An isoleucine, set in a loop among acidic residues and close to a valine-bearing strand, lay at the centre of the site examined on the bacterial sulfur carrier protein ThiS. The binder was a nanobody of 118 residues, numbered sequentially rather than by an antibody scheme. All structures and effects on binding described here were computed, and none was measured.

The target sequence was: MSAFFERMRVRYGQQEYEFSERMRVRALLEKLNVLPETVVVVRNEEIVTEDDWLDVEDEVELIRVVSGGFVGV

The starting nanobody was: QVQLVESGGGLVQPGGSLRLSCVASGFTSSSGAMNWFRQAPGKEREFVAGVYLRRGSTYYADSVKGRFTVSRDDAKNTVYLQMNSLKPEDTGVYYCKRYDRDLSAYLWGQGTQVTVSS

A model of the two together, with the target as the first chain:
């Protein structure tokens, strides 16, 4: 397999990022300065938590959480 | 040992409803996420819906939005999938999936069959 295409793609609103190394979800959120409770983290169309791994080639989306008239829970 | 067990599947007519359960046991943390997948004959498993077990935030595949609802009972380590307005396209084996921190691995249940047919 070609290492040239081992990139994790991350989308958060209009912002897009690429990473060339695997990391835990919590490490990604720290790098982006995003509080875990403010987002749903979707990896390849399934939700994951802070303890999950994100691998190169994964497609990741951070979706801001809005609950019942409150911002960020 | 860690375990996920689905139940509640069955045969229903189009337009009908079913509620699936996924009971988790042996996990060391009550937090995390639970995802529902389904697999029709001859197809790959596809994502249906997911929920964060403590905070309750959910995410749905477009094909089920407005028809399926995920809920949870943290005290019972159970996640429910309420399926309304069922269509023949919803037929398949439904699985729940959860990450186990101690094993650093995902676990799948054995599945429960849902058949939507007249």
């Amino acid at each position: 397999m070609s290492a040239f295409f081992e990139r994790m793609r991350v989308r958060y609103g209009q912002q897009e990022y690429e990473f060339s190394e695997r990391m835990r979800v919590r490490a990604l959120l720290e790098k982006l300065n995003v509080l875990p409770e403010t987002v749903v983290v979707v990896r390849n169309e399934e939700i994951v938590t802070e303890d999950d791994w994100l691998d190169v080639e994964d497609e990741v989306e951070l979706i801001r959480v809005v609950s019942g008239g409150f911002v960020g829970v | 040992q860690v375990q996920l067990v689905e139940s509640g599947g069955g045969l229903v007519q189009p337009g009908g409803s079913l509620r699936l359960s996924c009971v988790a046991s042996g996990f060391t943390s009550s937090s995390g996420a639970m995802n529902w997948f389904r697999q029709a004959p001859g197809k790959e498993r596809e994502f249906v819906a997911g929920v964060y077990l403590r905070r309750g935030s959910t995410y749905y595949a477009d094909s089920v939005k407005g028809r399926f609802t995920v809920s949870r009972d943290d005290a019972k380590n159970t996640v429910y999938l309420q399926m309304n307005s069922l269509k023949p396209e919803d037929t398949g084996v439904y699985y729940c999936k959860r990450y186990d921190r101690d094993l650093s691995a995902y676990l799948w249940g054995q599945g429960t069959q849902v058949t939507v047919s007249s």

In the starting model, that isoleucine, Ile47, was enclosed by the binder's Ala33, Asn35, Tyr52 and Tyr59. Neighbouring target residue Glu46 lay against the framework's Phe37 and Phe47 and formed a salt bridge with Lys97 of CDR3, while the binder's Arg101 paired with target Asp51. Each mutant was compared with the best design so far, termed the template, and all substitutions refer to the nanobody.

The p.Tyr59Lys mutant was predicted to bind more weakly. Tyr59, in CDR2, had covered a hydrophobic patch formed by target Val40, Val42, Ile47 and Ile63. The mutant could not be placed with confidence, but a slender, charged side chain was probably a poorer cover for this patch in the starting arrangement.

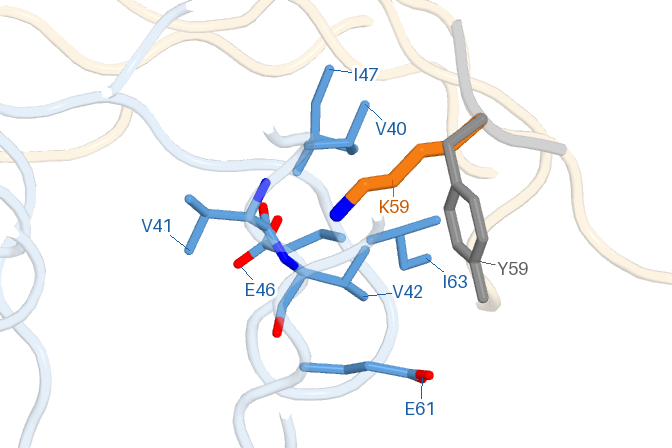
Close-up of p.Tyr59Lys near target Val40, Val42, Ile47 and Ile63, with the old side chain gray, the new one orange and target residues blue. Here and below, any dashes link polar atoms that lie close in one sampled model; the description keeps to bonds found in a majority of the models.

Combining p.Tyr52Phe, p.Tyr59Ser, p.Tyr99Gly and p.Tyr106Thr also weakened predicted binding. Tyr52 had hydrogen-bonded to the target backbone at Val41 and Val48, and in CDR3, Tyr99 had rested on target Asp52 while Tyr106 bonded to Arg43 and Asp52. One hydroxyl and three whole rings were removed together, and without a reliable model their contributions could not be separated.

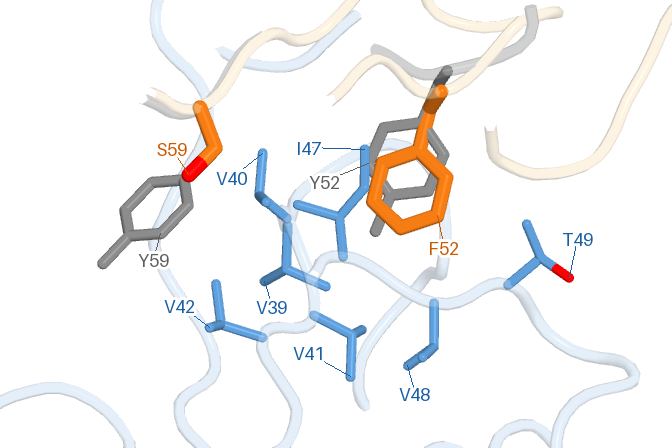
Close-up of p.Tyr52Phe and p.Tyr59Ser with target Val40, Val41, Ile47 and Val48.

With p.Tyr106Pro, the nanobody was predicted to bind far more weakly. Proline could not reproduce the tyrosine's hydrogen bonds to target Arg43 and Asp52, and its restricted backbone may also have distorted CDR3. No dependable complex emerged.

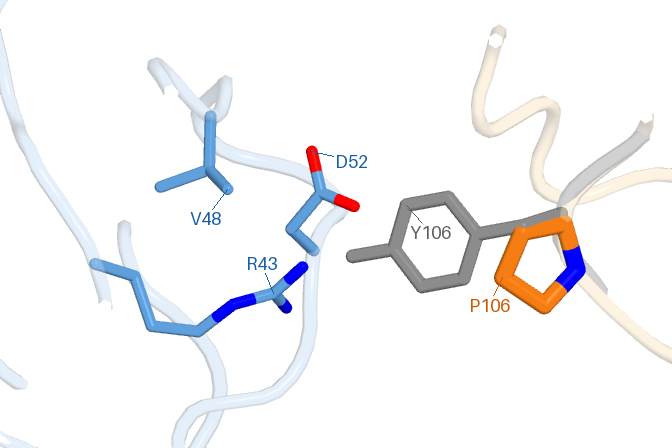
Close-up of p.Tyr106Pro with target Arg43, Val48 and Asp52.

The mutant carrying p.Gly32Leu, p.Tyr52Glu, p.Arg55Lys and p.Tyr106Asp was predicted to bind much more weakly. In CDR2, Tyr52 had lain across target Val40, Ile47 and Val48, and Arg55 had hydrogen-bonded to the backbone of Pro36, Glu37 and Val39. Glutamate would suit the hydrophobic surface poorly, and lysine lacks arginine's broad array of donors, although the placement was uncertain and no single substitution could be blamed.

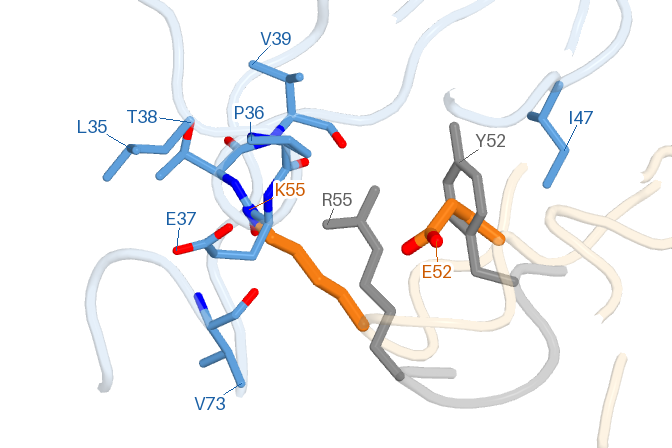
Close-up of p.Tyr52Glu and p.Arg55Lys with target Pro36, Glu37, Val39 and Ile47.

For p.Tyr99Phe, the prediction was much weaker binding, with no well-defined complex. Tyr99 had rested against target Asp52 without an identified hydrogen bond, so its contacts did not explain why losing only the hydroxyl mattered so much.

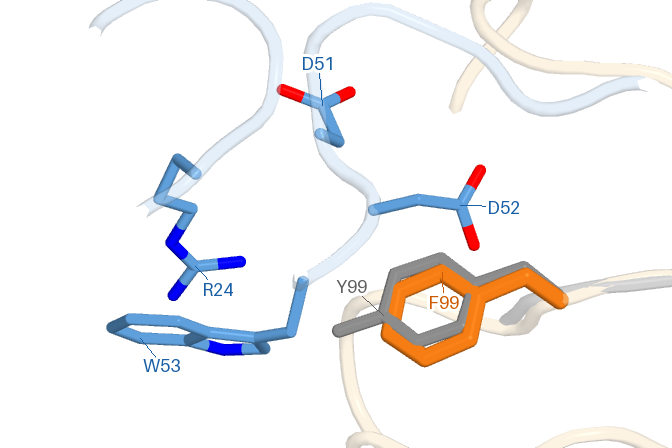
Close-up of p.Tyr99Phe with target Arg24, Asp51, Asp52 and Trp53.

The p.Tyr106Arg mutant was likewise predicted to bind far more weakly, and its position on the target was unresolved. Tyrosine had bridged the oppositely charged target residues Arg43 and Asp52. Arginine might have paired with the aspartate, but plausibly at the cost of repulsion from Arg43. The starting design remained the template.

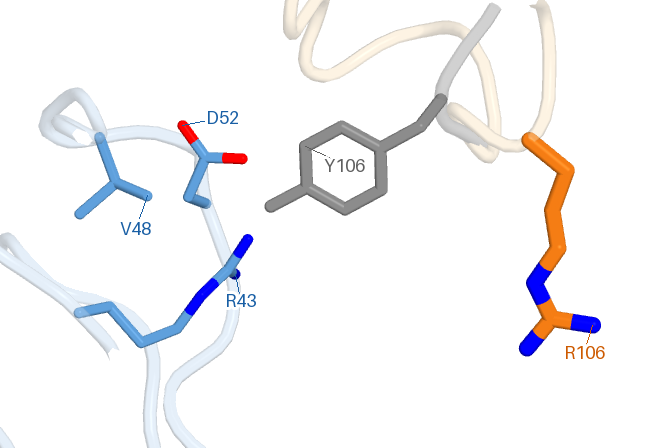
Close-up of p.Tyr106Arg with target Arg43, Val48 and Asp52.

Together, p.Ser57Ile, p.Tyr59Lys, p.Ser104Glu and p.Tyr106Asp were predicted to make the nanobody bind more tightly, and this mutant became the template. The binder shifted on the target. Where Ser57 had only grazed target Val40 and Val65, isoleucine packed against both and against Phe70. Lys59 gave up the tyrosine's contacts with Val40 and Ile63, but lay along Val42, Glu45 and Ile47 and hydrogen-bonded to the Glu45 backbone. In CDR3, Glu104 formed a salt bridge with target Arg24, where serine had made no lasting contact.

There were apparent costs, since Asp106 lost the tyrosine's hydrogen bonds and sat near the like-charged target Asp52, and Tyr52 lost its bonds to the target backbone. Lysine at position 59 had been unfavourable alone, so its value probably depended on the accompanying changes, perhaps on Ile57 taking over Val40.

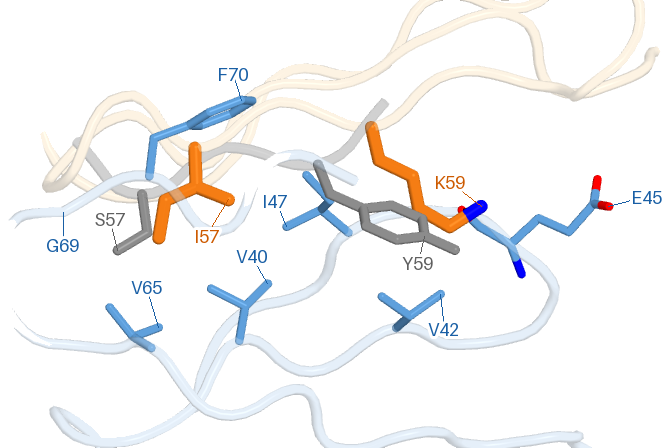
Close-up of p.Tyr59Lys and p.Ser57Ile with target Val40, Val42, Glu45, Ile47, Val65 and Phe70.

Pairing p.Ser31Ile with the reversion p.Lys59Tyr gave a mutant predicted to bind much more weakly. Ser31, in CDR1, had no stable target contact, whereas Lys59 had supplied the bond to the backbone of target Glu45. Tyrosine may no longer have fitted the shifted interface, but the model was unreliable and the isoleucine could also have been responsible.

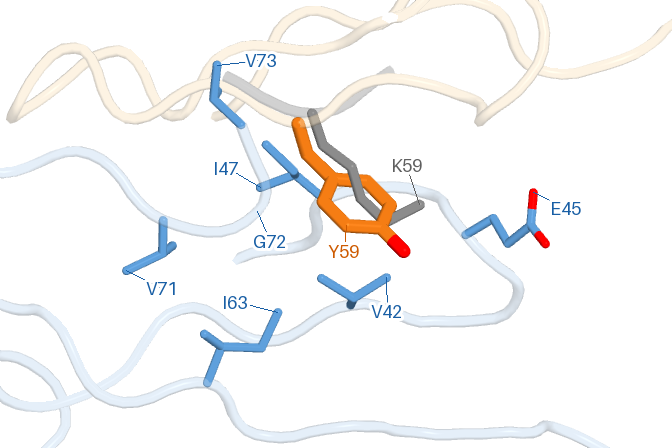
Close-up of p.Lys59Tyr with target Val42, Glu45, Ile47 and Ile63.

On the current template, p.Tyr99Phe was predicted to bind more tightly and was carried forward. Tyrosine had by now come to rest on target Asp51 and Asp52. Phenylalanine kept these contacts and added Trp53, which also gained a hydrogen bond from its partner Glu104 on the binder. The substitution had been strongly unfavourable in the starting design, suggesting that the shifted arrangement allowed a nonpolar ring to settle against the tryptophan.

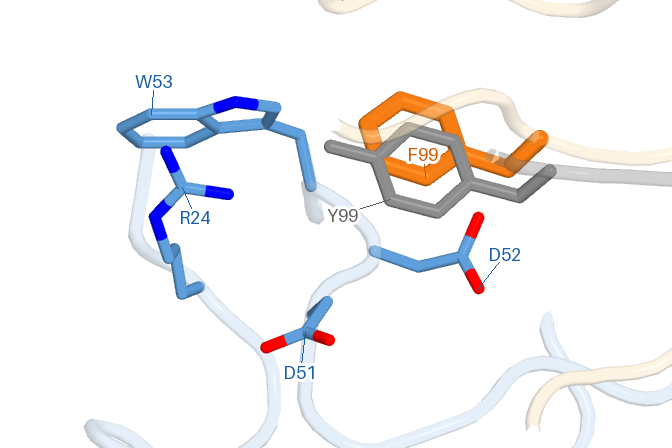
Close-up of p.Tyr99Phe with target Arg24, Asp51, Asp52 and Trp53.

Predicted binding became far weaker with p.Gly50Tyr. Gly50, in CDR2, had just brushed target Ile47. No credible complex was obtained, and the likeliest reading was that the central isoleucine left no room for an aromatic ring.

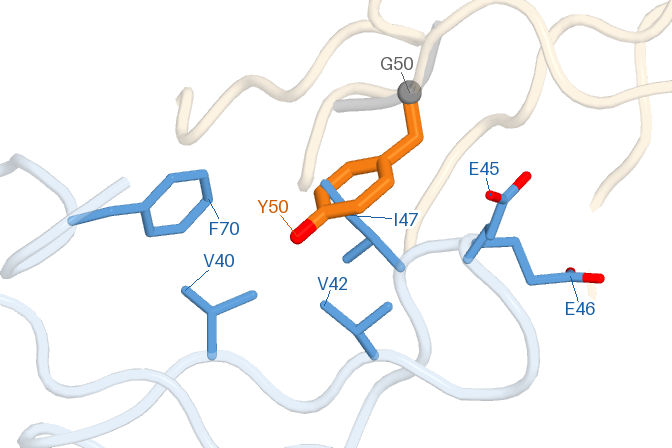
Close-up of p.Gly50Tyr with target Val40, Val42, Glu46 and Ile47.

The p.Asn35Lys mutant was predicted to bind much more weakly and could not be positioned reliably. Asn35 had packed against target Glu46 and hydrogen-bonded to the Ile47 backbone. Although lysine complemented the glutamate in charge, it was probably too long to preserve this close polar fit.

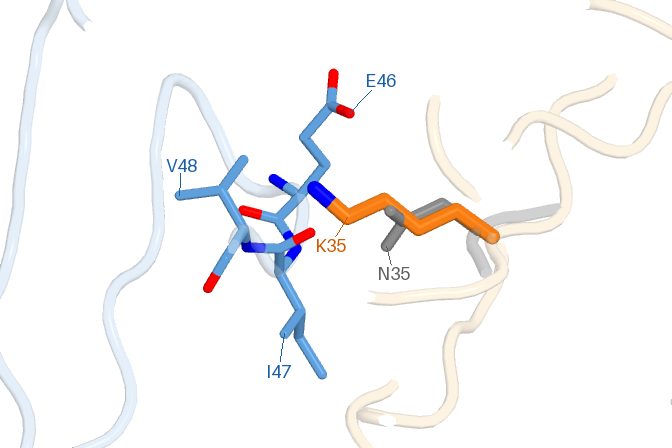
Close-up of p.Asn35Lys with target Glu46, Ile47 and Val48.

When p.Gly32Leu accompanied p.Gly50Tyr, the nanobody was again predicted to bind far more weakly, with no clear placement. The glycines had lightly touched target Thr49 and Ile47, respectively. Since Tyr50 alone had caused a large loss, the result said little about leucine except that it provided no rescue.

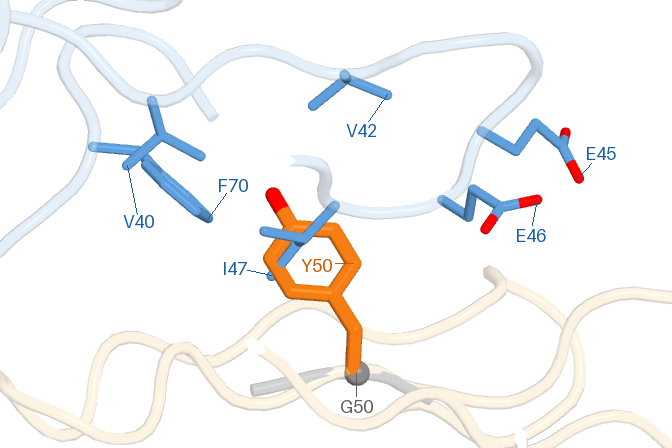
Close-up of p.Gly50Tyr with target Val40, Val42, Glu46 and Ile47.

The combination of p.Gly32Ala and p.Leu53Ile was predicted to bind more tightly and replaced the template. Alanine, like glycine, only skimmed target Thr49, and neither residue at position 53 held a steady contact, although the binder's Tyr52 gained packing against target Ile47. Direct contacts thus explained little, and either substitution might have acted by adjusting the loops around Tyr52.

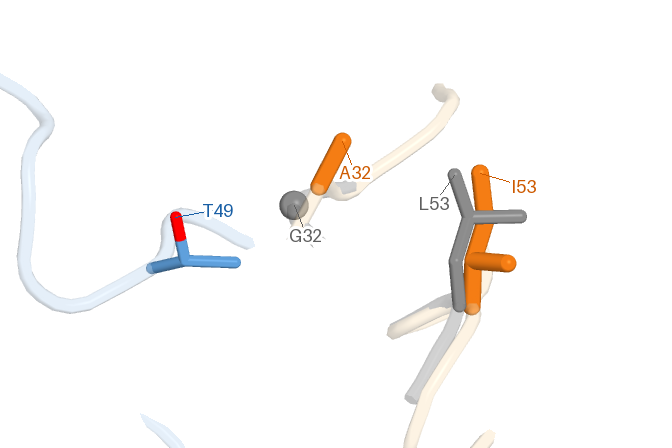
Close-up of p.Gly32Ala and p.Leu53Ile with target Thr49.

Much weaker binding was predicted for p.Ala32Ser, p.Asn35Asp, p.Thr58Glu and p.Arg101Ile together. Ala32 and Thr58 had made only marginal contacts, but Asn35 had bonded to the backbone of target Ile47 and Arg101 had paired with Asp51. Adding acids and removing a base opposite an acidic loop offered a plausible explanation, though the complex was poorly defined and the individual effects were unknown.

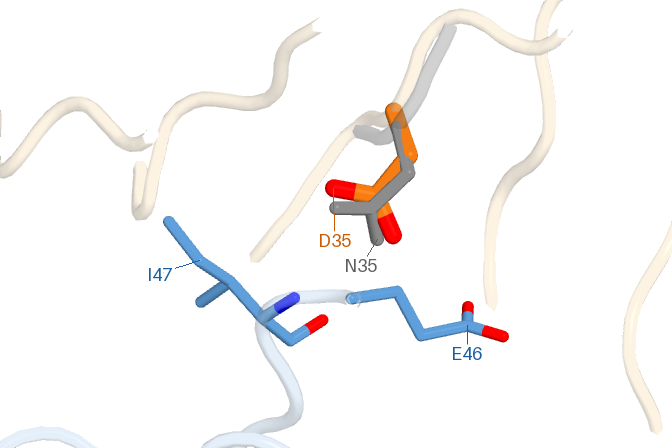
Close-up of p.Asn35Asp with target Glu46 and Ile47.

The p.Ser31Pro mutant was predicted to bind more tightly and was adopted as the template. Serine had by this stage made slight contact with target Glu50, whereas proline packed against Thr49 and Glu50 and hydrogen-bonded to Thr49 through its backbone. The binder's Tyr52 also reached Glu50. The rigid ring may have held CDR1 in a suitable shape, outweighing the new proximity of Arg101 to the positively charged target residues Arg24 and Arg26.

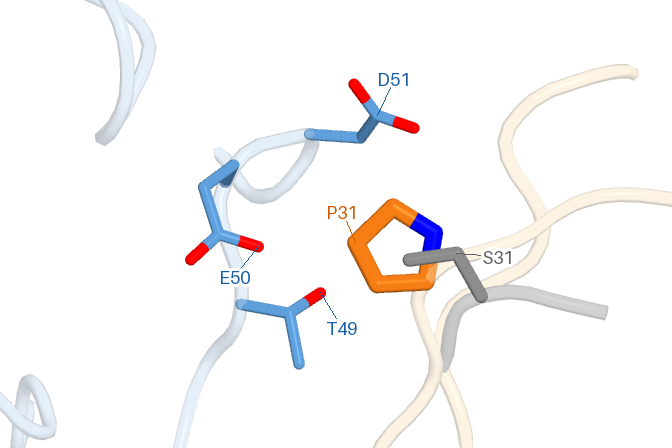
Close-up of p.Ser31Pro with target Thr49, Glu50 and Asp51.

With p.Ile57Arg, the nanobody was predicted to bind far more weakly, and no trustworthy arrangement was found. Ile57 had been packed against target Val40, a nonpolar surface that presumably offered little compensation for burying a long, charged side chain.

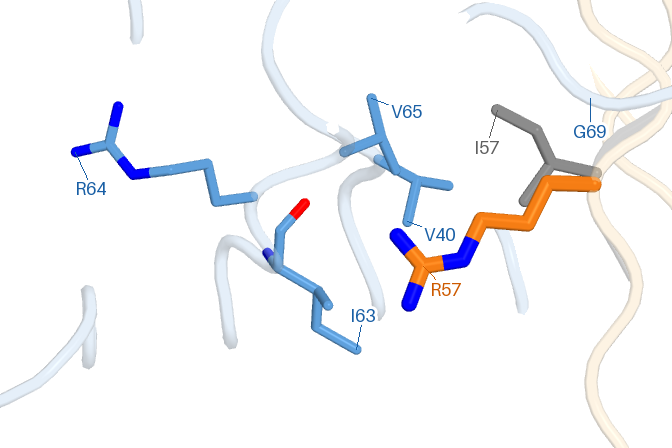
Close-up of p.Ile57Arg with target Val40, Ile63 and Val65.

The mutant bearing p.Pro31Ile, p.Ala32Gly, p.Gly56Asp and p.Phe99Tyr was predicted to bind much more weakly. It removed the proline lying on target Thr49 and Glu50, restored the hydroxyl near Trp53, and put an acid where glycine had grazed Val71. Undoing earlier gains probably contributed, but the uncertain model did not allow the loss to be apportioned.

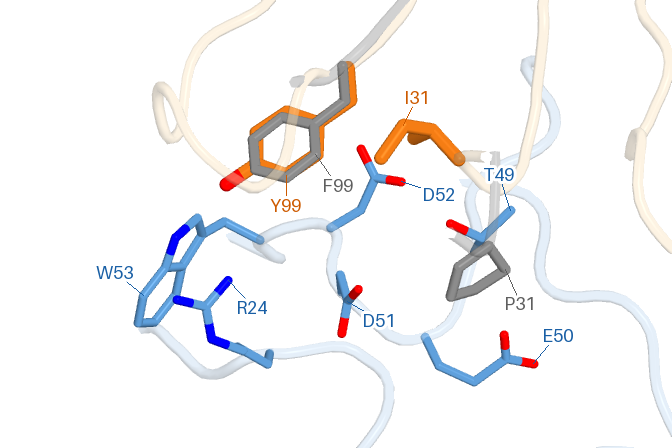
Close-up of p.Phe99Tyr and p.Pro31Ile with target Thr49, Glu50, Asp51, Asp52 and Trp53.

The best design overall therefore carried p.Ser31Pro, p.Gly32Ala, p.Leu53Ile, p.Ser57Ile, p.Tyr59Lys, p.Tyr99Phe, p.Ser104Glu and p.Tyr106Asp. It was predicted to bind far more tightly than the starting nanobody, with a confidently modelled interface in which Asp106 formed a salt bridge with target Arg43 and Tyr52 hydrogen-bonded to Glu50.

Its sequence was: QVQLVESGGGLVQPGGSLRLSCVASGFTSSPAAMNWFRQAPGKEREFVAGVYIRRGITKYADSVKGRFTVSRDDAKNTVYLQMNSLKPEDTGVYYCKRFDRDLEADLWGQGTQVTVSS

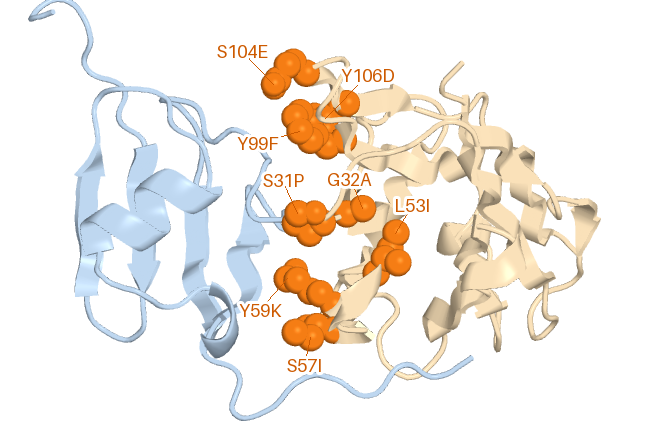
The whole final complex, with the target pale blue, the binder pale orange and side chains differing from the start as orange spheres.

Taken together, the predictions favoured a close fit around target Glu46 and Ile47, provided by a short, neutral amide at binder position 35, small residues at 33 and 50, and aromatic rings at 37, 47 and 52. Around this core they favoured proline at 31 against target Thr49 and Glu50, a branched hydrophobic residue at 57 on Val40, and, in the shifted arrangement, lysine at 59 along Glu45 and phenylalanine at 99 against Trp53. The best model also kept Arg55 bonded to the target backbone and matched charges throughout CDR3, with Lys97 and Arg101 facing target Glu46 and Asp51, and Glu104 and Asp106 facing Arg24 and Arg43, although these pairings were not tested in isolation.

The predictions disfavoured bulk at position 50, lysine at 35, arginine at 57 and, on the starting design, proline or arginine at 106. They also argued against treating a residue preference as fixed, since the choice at position 99, and apparently at 59, depended on the rest of the interface.